# Minibinder edits against a Mor transcription activator domain-containing protein

The target was a Mor transcription activator domain-containing protein from *Ruminococcus* sp.

Target sequence: MRNITIEQLHGEQKEIAEIIGLEAYQKLSQHYSGCSIYIGKCEQIDRCQRDAEIRQKFNGNNYKQLATEYGLSEFTIRKIVKK

Starting binder: SELERKFREFLKFIIEEVIEFAERRPKSFEELKELAKELEEFARELKKKVKKLSKEMEVEVSVEQEGNTVSLSILPKAKGLEPWLIQLRVRASQ

Computed backbone of the complex, before any changes:
Amino acid sequence: MRNITIEQLHGEQKEIAEIIGLEAYQKLSQHYSGCSIYIGKCEQIDRCQRDAEIRQKFNGNNYKQLATEYGLSEFTIRKIVKK
Amino acid sequence: SELERKFREFLKFIIEEVIEFAERRPKSFEELKELAKELEEFARELKKKVKKLSKEMEVEVSVEQEGNTVSLSILPKAKGLEPWLIQLRVRASQ
């Protein structure tokens, strides 16, 4: 029996695990080459939709182009695309 | 609350299905196109499912294919509850 519990998780990750169960959460945390999953709460819908568009357009390198397109700093772009 | 329980049920369904899609690993543009069609079908399924769960819930879903990548964005909402964003991006391996 593993000693891994939901209590070892923090913040939104803990909430996700409580929603889907620890087994499914462990599948979620597996690395899938060529694939990324983002899950988070959305306090302001306009901001979440903007950020989702940015993640869709991010190609791994186009920080400056996205910063210019959305009127944001490159720091903010990096924070949005970082999982 | 009853709405909160139904919303969590909906989130669980979404996330479990997204994990299944993440396991697909398309190896070609044609396989990626097929995945995109399946994601569009899933988007329609989500809109039907949310209506069955509650009149106070809704979902915004979009599927985009750009080059070698397919993206699914899901924004489930319930009255008086904080919305969530679930996003999946999949790139075809070459």

All structures and binding outcomes came from computed predictions of the interface, not from measurement.

## Trial 1

Binder Val18, which packed against target Ile37 from the first helix, was changed to Ile, and Gln65, a loop residue without lasting target contact, to Leu. Predicted binding was essentially unchanged, and the starting binder remained the parent sequence. Ile18 met the same partner, suggesting that the extra methylene added little.

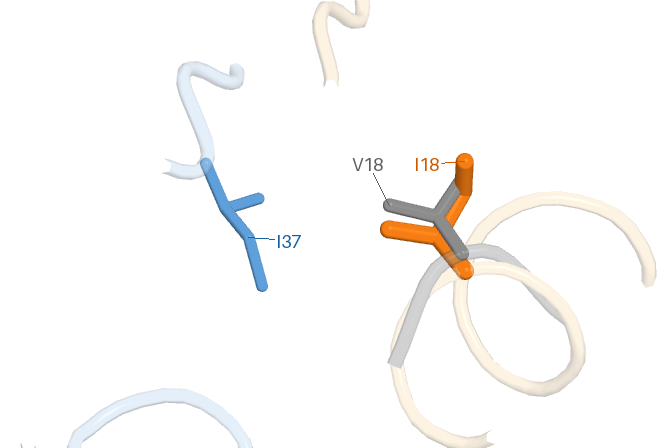
Val18 to Ile beside target Ile37, with the old side chain gray, the new one orange and target residues blue. Throughout, dashed lines are the polar contacts of just the one model drawn; the discussion ignores those that don't recur across predictions.

## Trial 2

The edits were Arg8 to Val and Trp84 to Gln. Arg8 had touched target Ile19, while Trp84, on the third strand, lay against target Glu15, Ile16, Ile19 and Ile39 through Lys41. The variant was predicted to bind far worse and was discarded. No reliable complex emerged, plausibly because glutamine could not cover the largely nonpolar patch beneath the indole.

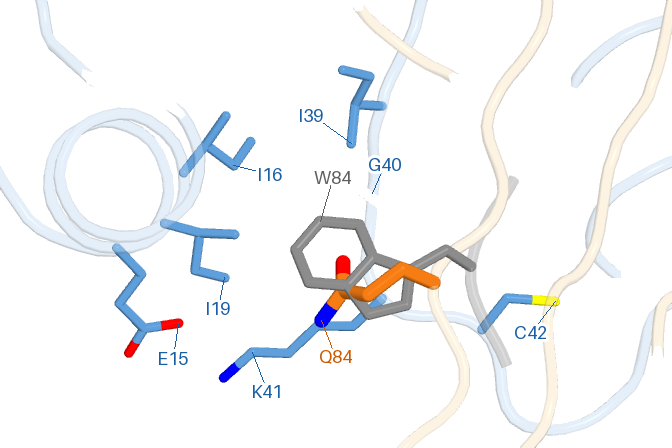
Trp84 to Gln, with target Glu15, Ile16, Ile19 and Ile39 through Cys42.

## Trial 3

Arg25, which grazed target Ser33, was changed to Val, and Arg89 to Glu. Arg89 had paired its backbone with target Ser36 and hydrogen-bonded to the backbones of target Arg55 and Phe58. Predicted binding was weaker, so neither edit was kept. Glu89 retained only the Ser36 pairing, and its carboxylate probably suited the nearby backbone carbonyls poorly.

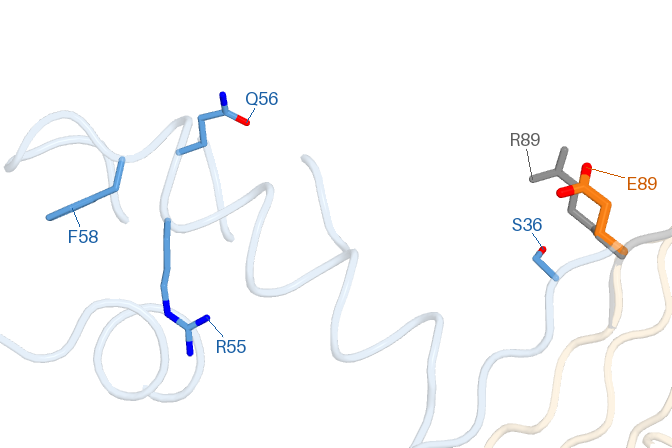
Arg89 to Glu, with target Ser36, Arg55, Gln56 and Phe58.

## Trial 4

This trial changed Glu16, at the edge of target Ile20, to Leu, and Glu82 to Ser. Glu82 had formed a salt bridge with target Lys41 but lay near target Glu43. The pair outperformed the parent sequence in silico and was carried forward. Leu16 brushed target Ile20 and Ala24, and Ser82 gave up the salt bridge. Relief of repulsion from Glu43, or a more nonpolar helix edge, may have accounted for the gain.

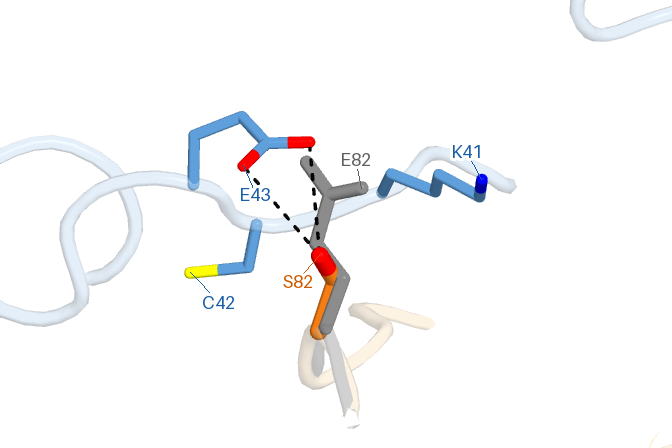
Glu82 to Ser, with target Lys41, Cys42 and Glu43.

## Trial 5

Two loop residues were edited: Met57 to Pro and Glu64 to Pro. Met57 had no persistent target contact, and Glu64 only skimmed target Gln56. The predicted effect was positive, and both prolines were retained. Pro64 packed against Gln56, while Pro57 stayed off the interface. Either ring may have stiffened its loop in a useful conformation.

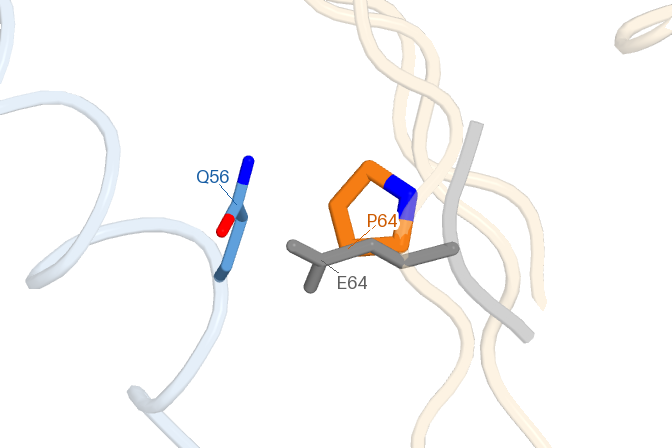
Glu64 to Pro beside target Gln56.

## Trial 6

The edits were Val18 to Ile, Lys48 to Arg and Ser73 to Ala. Val18 rested on target Ile37, Lys48 lay off the interface, and Ser73 hydrogen-bonded to target Gln56. Predicted binding held about level, and the parent sequence stood. Ile18 again met Ile37, while Ala73 lost the hydrogen bond, which appeared dispensable or was offset by small gains elsewhere.

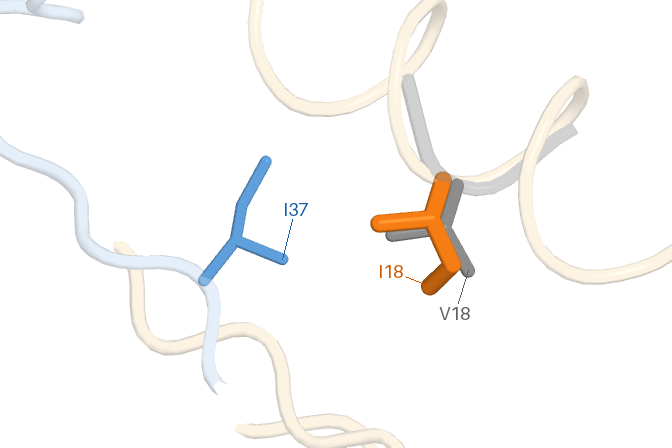
Val18 to Ile beside target Ile37.

## Trial 7

Glu66, lightly touching target Gln56 and Lys57, was changed to Ile, alongside Arg89 to Leu and Arg91 to Val. The arginines had paired through their backbones with target Ser36 and Gly34, respectively, and Arg89 also bonded to the backbones of target Arg55 and Phe58. Predicted binding was stronger, and this variant became the parent sequence.

Both strand pairings survived. Ile66 packed against target Gln56 and Lys57, and Leu89 against Arg55 and Gln56. Nonpolar contact with the carbon stems of these polar residues may have outweighed the lost hydrogen bonds, although no edit was isolated.

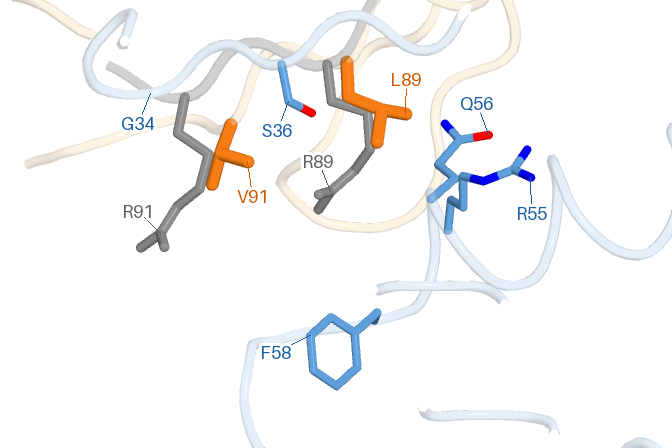
Arg89 to Leu and Arg91 to Val, with target Gly34, Ser36, Arg55, Gln56 and Phe58.

## Trial 8

Ile66, which lay against target Gln56 and Lys57, was changed to Glu, and Gln87 to Ile. Gln87 had paired its backbone with target Tyr38 and hydrogen-bonded to target Arg55 and the Ala52 backbone. The variant underperformed badly in silico and was dropped. Glu66 sat near the like-charged target Glu53, and Ile87 lost its hydrogen bonds and instead touched target Ile39, suggesting a shifted strand.

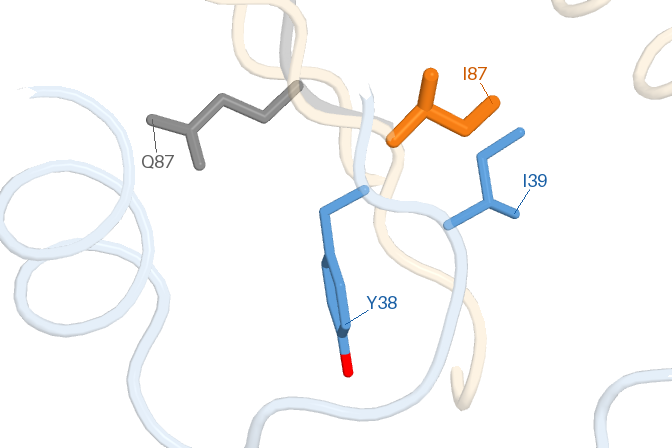
Gln87 to Ile near target Tyr38 and Ile39, with the old binder superposed on the new pose.

## Trial 9

The edits were Pro26 to Val, Leu85 to Pro and Gln87 to Ser. Pro26 had grazed target Cys35, Leu85 had packed against target Tyr38 and Cys48 and paired with Gly40, and Gln87 had bridged target Tyr38, Ala52 and Arg55. The combination was expected to hurt greatly and was set aside. The binder could not be placed reliably. Proline lacks the amide hydrogen used in strand pairing, and serine was probably too short to replace glutamine.

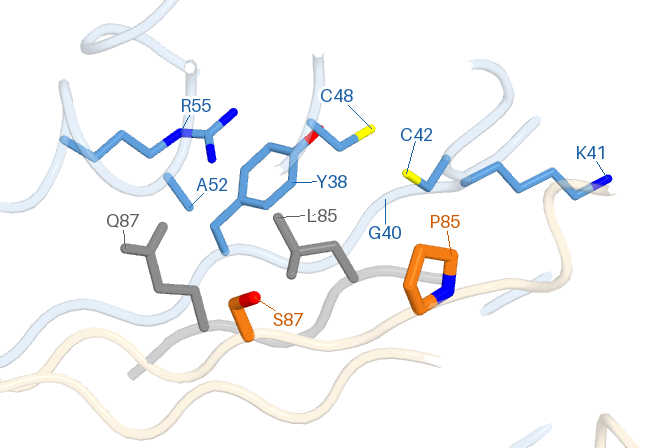
Gln87 to Ser and Leu85 to Pro on the earlier pose, with target Tyr38, Gly40, Cys48, Ala52 and Arg55.

## Trial 10

This trial combined Lys12 to Arg, Leu75 to Pro and Val91 to Leu. Lys12 had touched target Ile19 and Ile20, Leu75 had touched target Cys42 and Ile45, and Val91 had paired with target Gly34. Predicted binding was much weaker, and the edits were abandoned. The binding mode became uncertain, perhaps because proline disrupted the binder's second strand; the other edits were conservative.

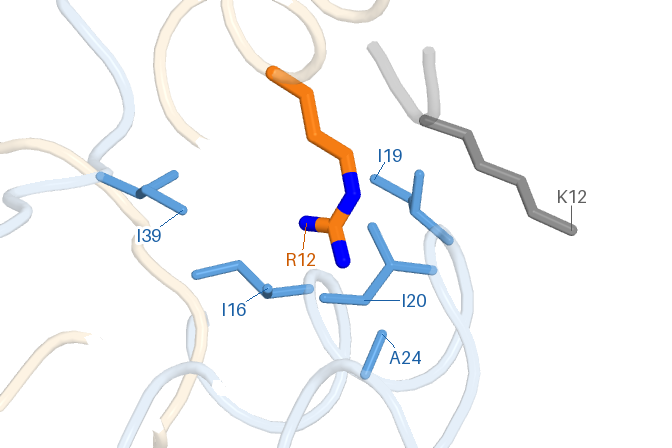
Lys12 to Arg on the earlier pose, with target Ile16, Ile19, Ile20, Ala24 and Ile39.

## Trial 11

The edits were Leu11 to Met, Glu23 to Lys and Leu85 to Asn. The original residues packed against target Ile19, Tyr32, and Tyr38 with Cys48, respectively. The predicted effect was negative, leaving the parent sequence in place. Met11 and Lys23 kept their partners, but Asn85 held only the backbone pairing with target Gly40, making lost nonpolar packing a likely cause.

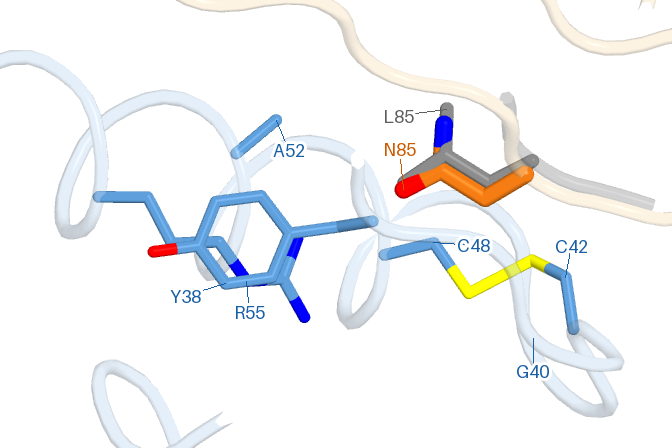
Leu85 to Asn, with target Tyr38, Gly40, Cys42 and Cys48.

## Trial 12

Leu11, in contact with target Ile19, was changed to Val, and Arg25, in contact with target Tyr32, to Met. The variant was predicted to bind much worse and was not kept. It yielded no dependable complex. Valine is shorter and less suited to helices than leucine, but these modest contacts did not explain so large a loss.

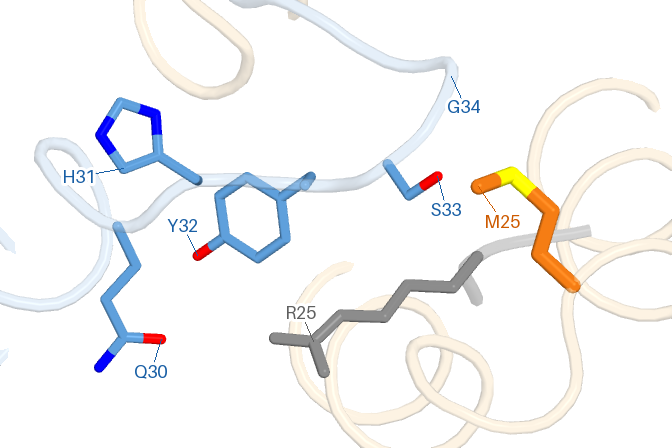
Arg25 to Met on the earlier pose, with target Gln30 through Gly34.

## Trial 13

The edits were Ile15 to Leu and Val70 to Pro. Ile15 had packed against target Ile20 and Ile39, whereas Val70 only brushed target Gln56. In silico, the pair underperformed by a wide margin and was discarded. With the binding mode unresolved, proline in the second strand seemed a likelier cause than the altered branching at position 15.

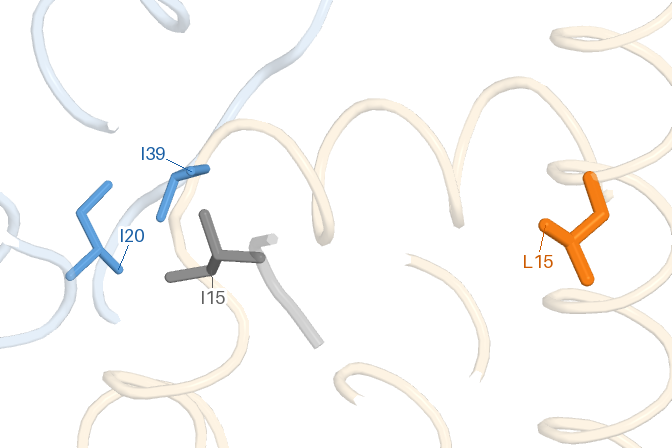
Ile15 to Leu on the earlier pose, with target Ile20 and Ile39.

## Trial 14

Ser71, against target Gln56, was changed to Thr, and Trp84 to Tyr. Trp84 had covered target Glu12, Glu15, Ile16 and Ile39 through Lys41. These edits were expected to hurt binding and were not adopted. Thr71 kept its contact. Tyr84 hydrogen-bonded to target Glu15 but no longer packed against Ile16 or Ile39, suggesting that a polar bond could not replace the larger ring.

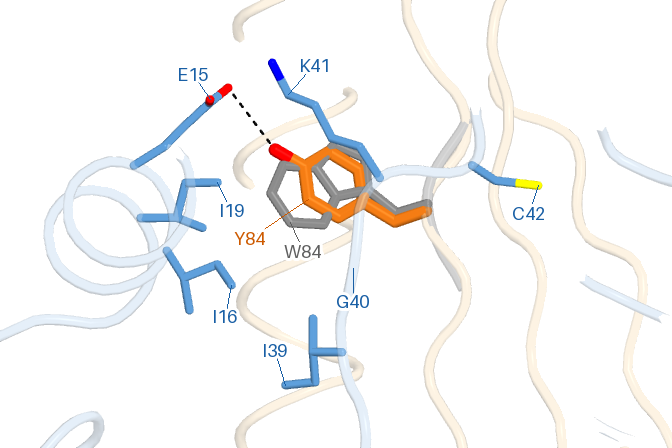
Trp84 to Tyr, with target Glu15, Ile16, Ile19 and Ile39 through Cys42.

## Trial 15

This trial changed Pro64, which packed against and hydrogen-bonded to target Gln56, to His, and Gln87, the partner of target Tyr38, Ala52 and Arg55, to Leu. Predicted binding was far weaker, and the parent sequence was retained. His64 lost steady target contact, and Leu87, unable to form side-chain hydrogen bonds, kept only the Tyr38 pairing. Both losses probably loosened the hold on the target helix.

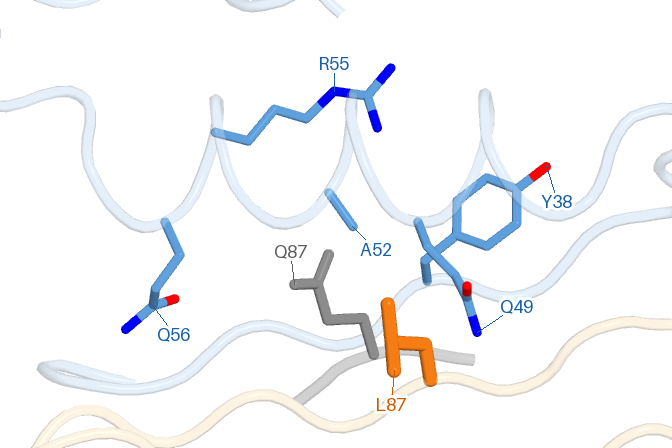
Gln87 to Leu, with target Tyr38, Gln49, Ala52, Arg55 and Gln56.

## Trial 16

The edits were Pro83 to Ile and Leu85 to Lys. Pro83 had paired with target Cys42, and Leu85 had paired with target Gly40 and packed against Tyr38 and Cys48. The predicted effect was strongly negative, and both edits were dropped. The pairings persisted, and Ile83 also reached target Asp46, while Lys85 exchanged target Cys48 for Cys42 and Ile45. A charge in nonpolar surroundings, or a less rigid loop, may have been responsible.

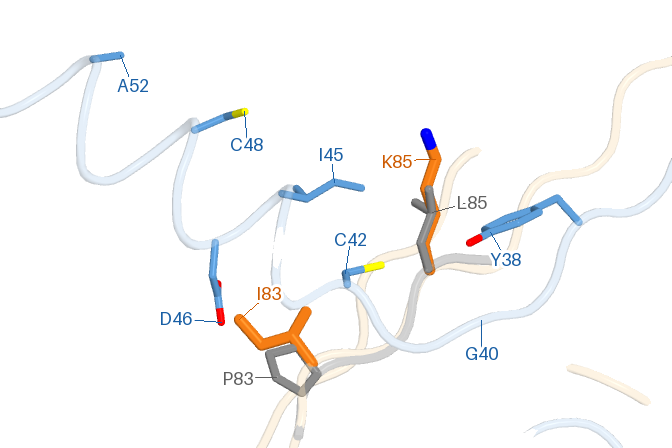
Leu85 to Lys and Pro83 to Ile, with target Tyr38, Gly40, Cys42, Ile45, Asp46 and Cys48.

## Trial 17

Val18, against target Ile37, was changed to Ile, and Gln87, bonded to target Tyr38, Ala52 and Arg55, to Ala. The variant was predicted to bind far worse and was discarded. No credible complex was obtained. Because Ile18 had been tolerated in trials 1 and 6, removal of the glutamine amide was the probable cause.

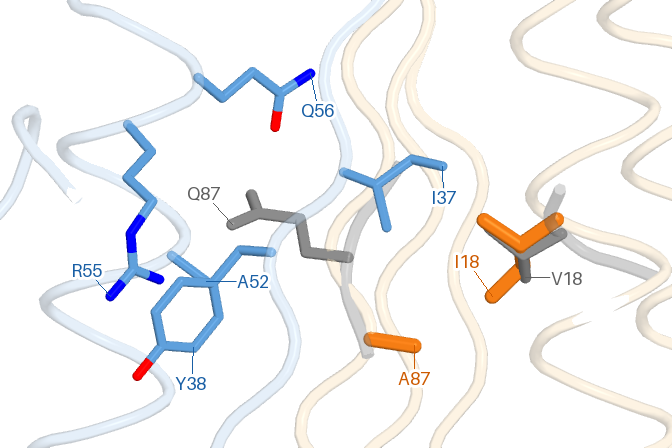
Gln87 to Ala and Val18 to Ile on the earlier pose, with target Ile37, Tyr38, Ala52, Arg55 and Gln56.

## Final design and target preferences

The best design came from trial 7 and was predicted to bind far better than the starting binder. It carried Leu16, Pro57, Pro64, Ile66, Ser82, Leu89 and Val91.

Final binder: SELERKFREFLKFIILEVIEFAERRPKSFEELKELAKELEEFARELKKKVKKLSKEPEVEVSVPQIGNTVSLSILPKAKGLSPWLIQLLVVASQ

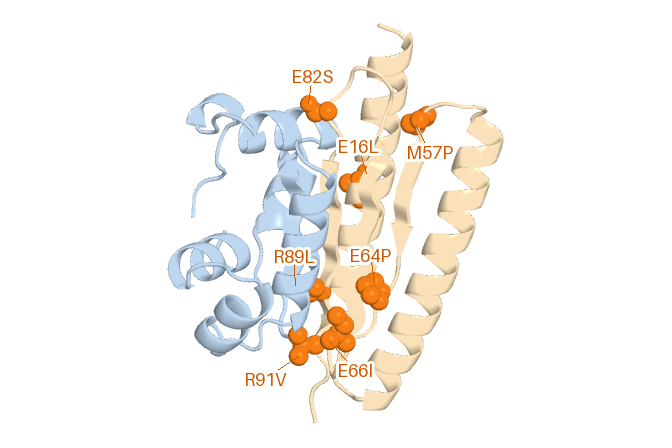
The final complex, with the target pale blue, the binder pale orange and side chains differing from the start as orange spheres.

The predictions favored a binder strand paired with target Gly34, Ser36, Tyr38, Gly40 and Cys42, beside a helix presenting nonpolar side chains to target Ile19, Ile20, Ile37 and Ile39. On that strand, they favored a large indole at position 84 over target Ile16 and Ile39, leucine at 85 against target Tyr38 and Cys48, and glutamine at 87 bonding to target Ala52 and Arg55. Nonpolar residues at binder positions 64, 66 and 89 appeared to suit target Arg55 through Lys57, and a neutral residue at 82 avoided repulsion from target Glu43.

Although edits were never tested singly, the predictions argued against proline within strands, smaller residues at 84, polar or charged residues at 85, any tested replacement of Gln87, and glutamate at 66 or 89.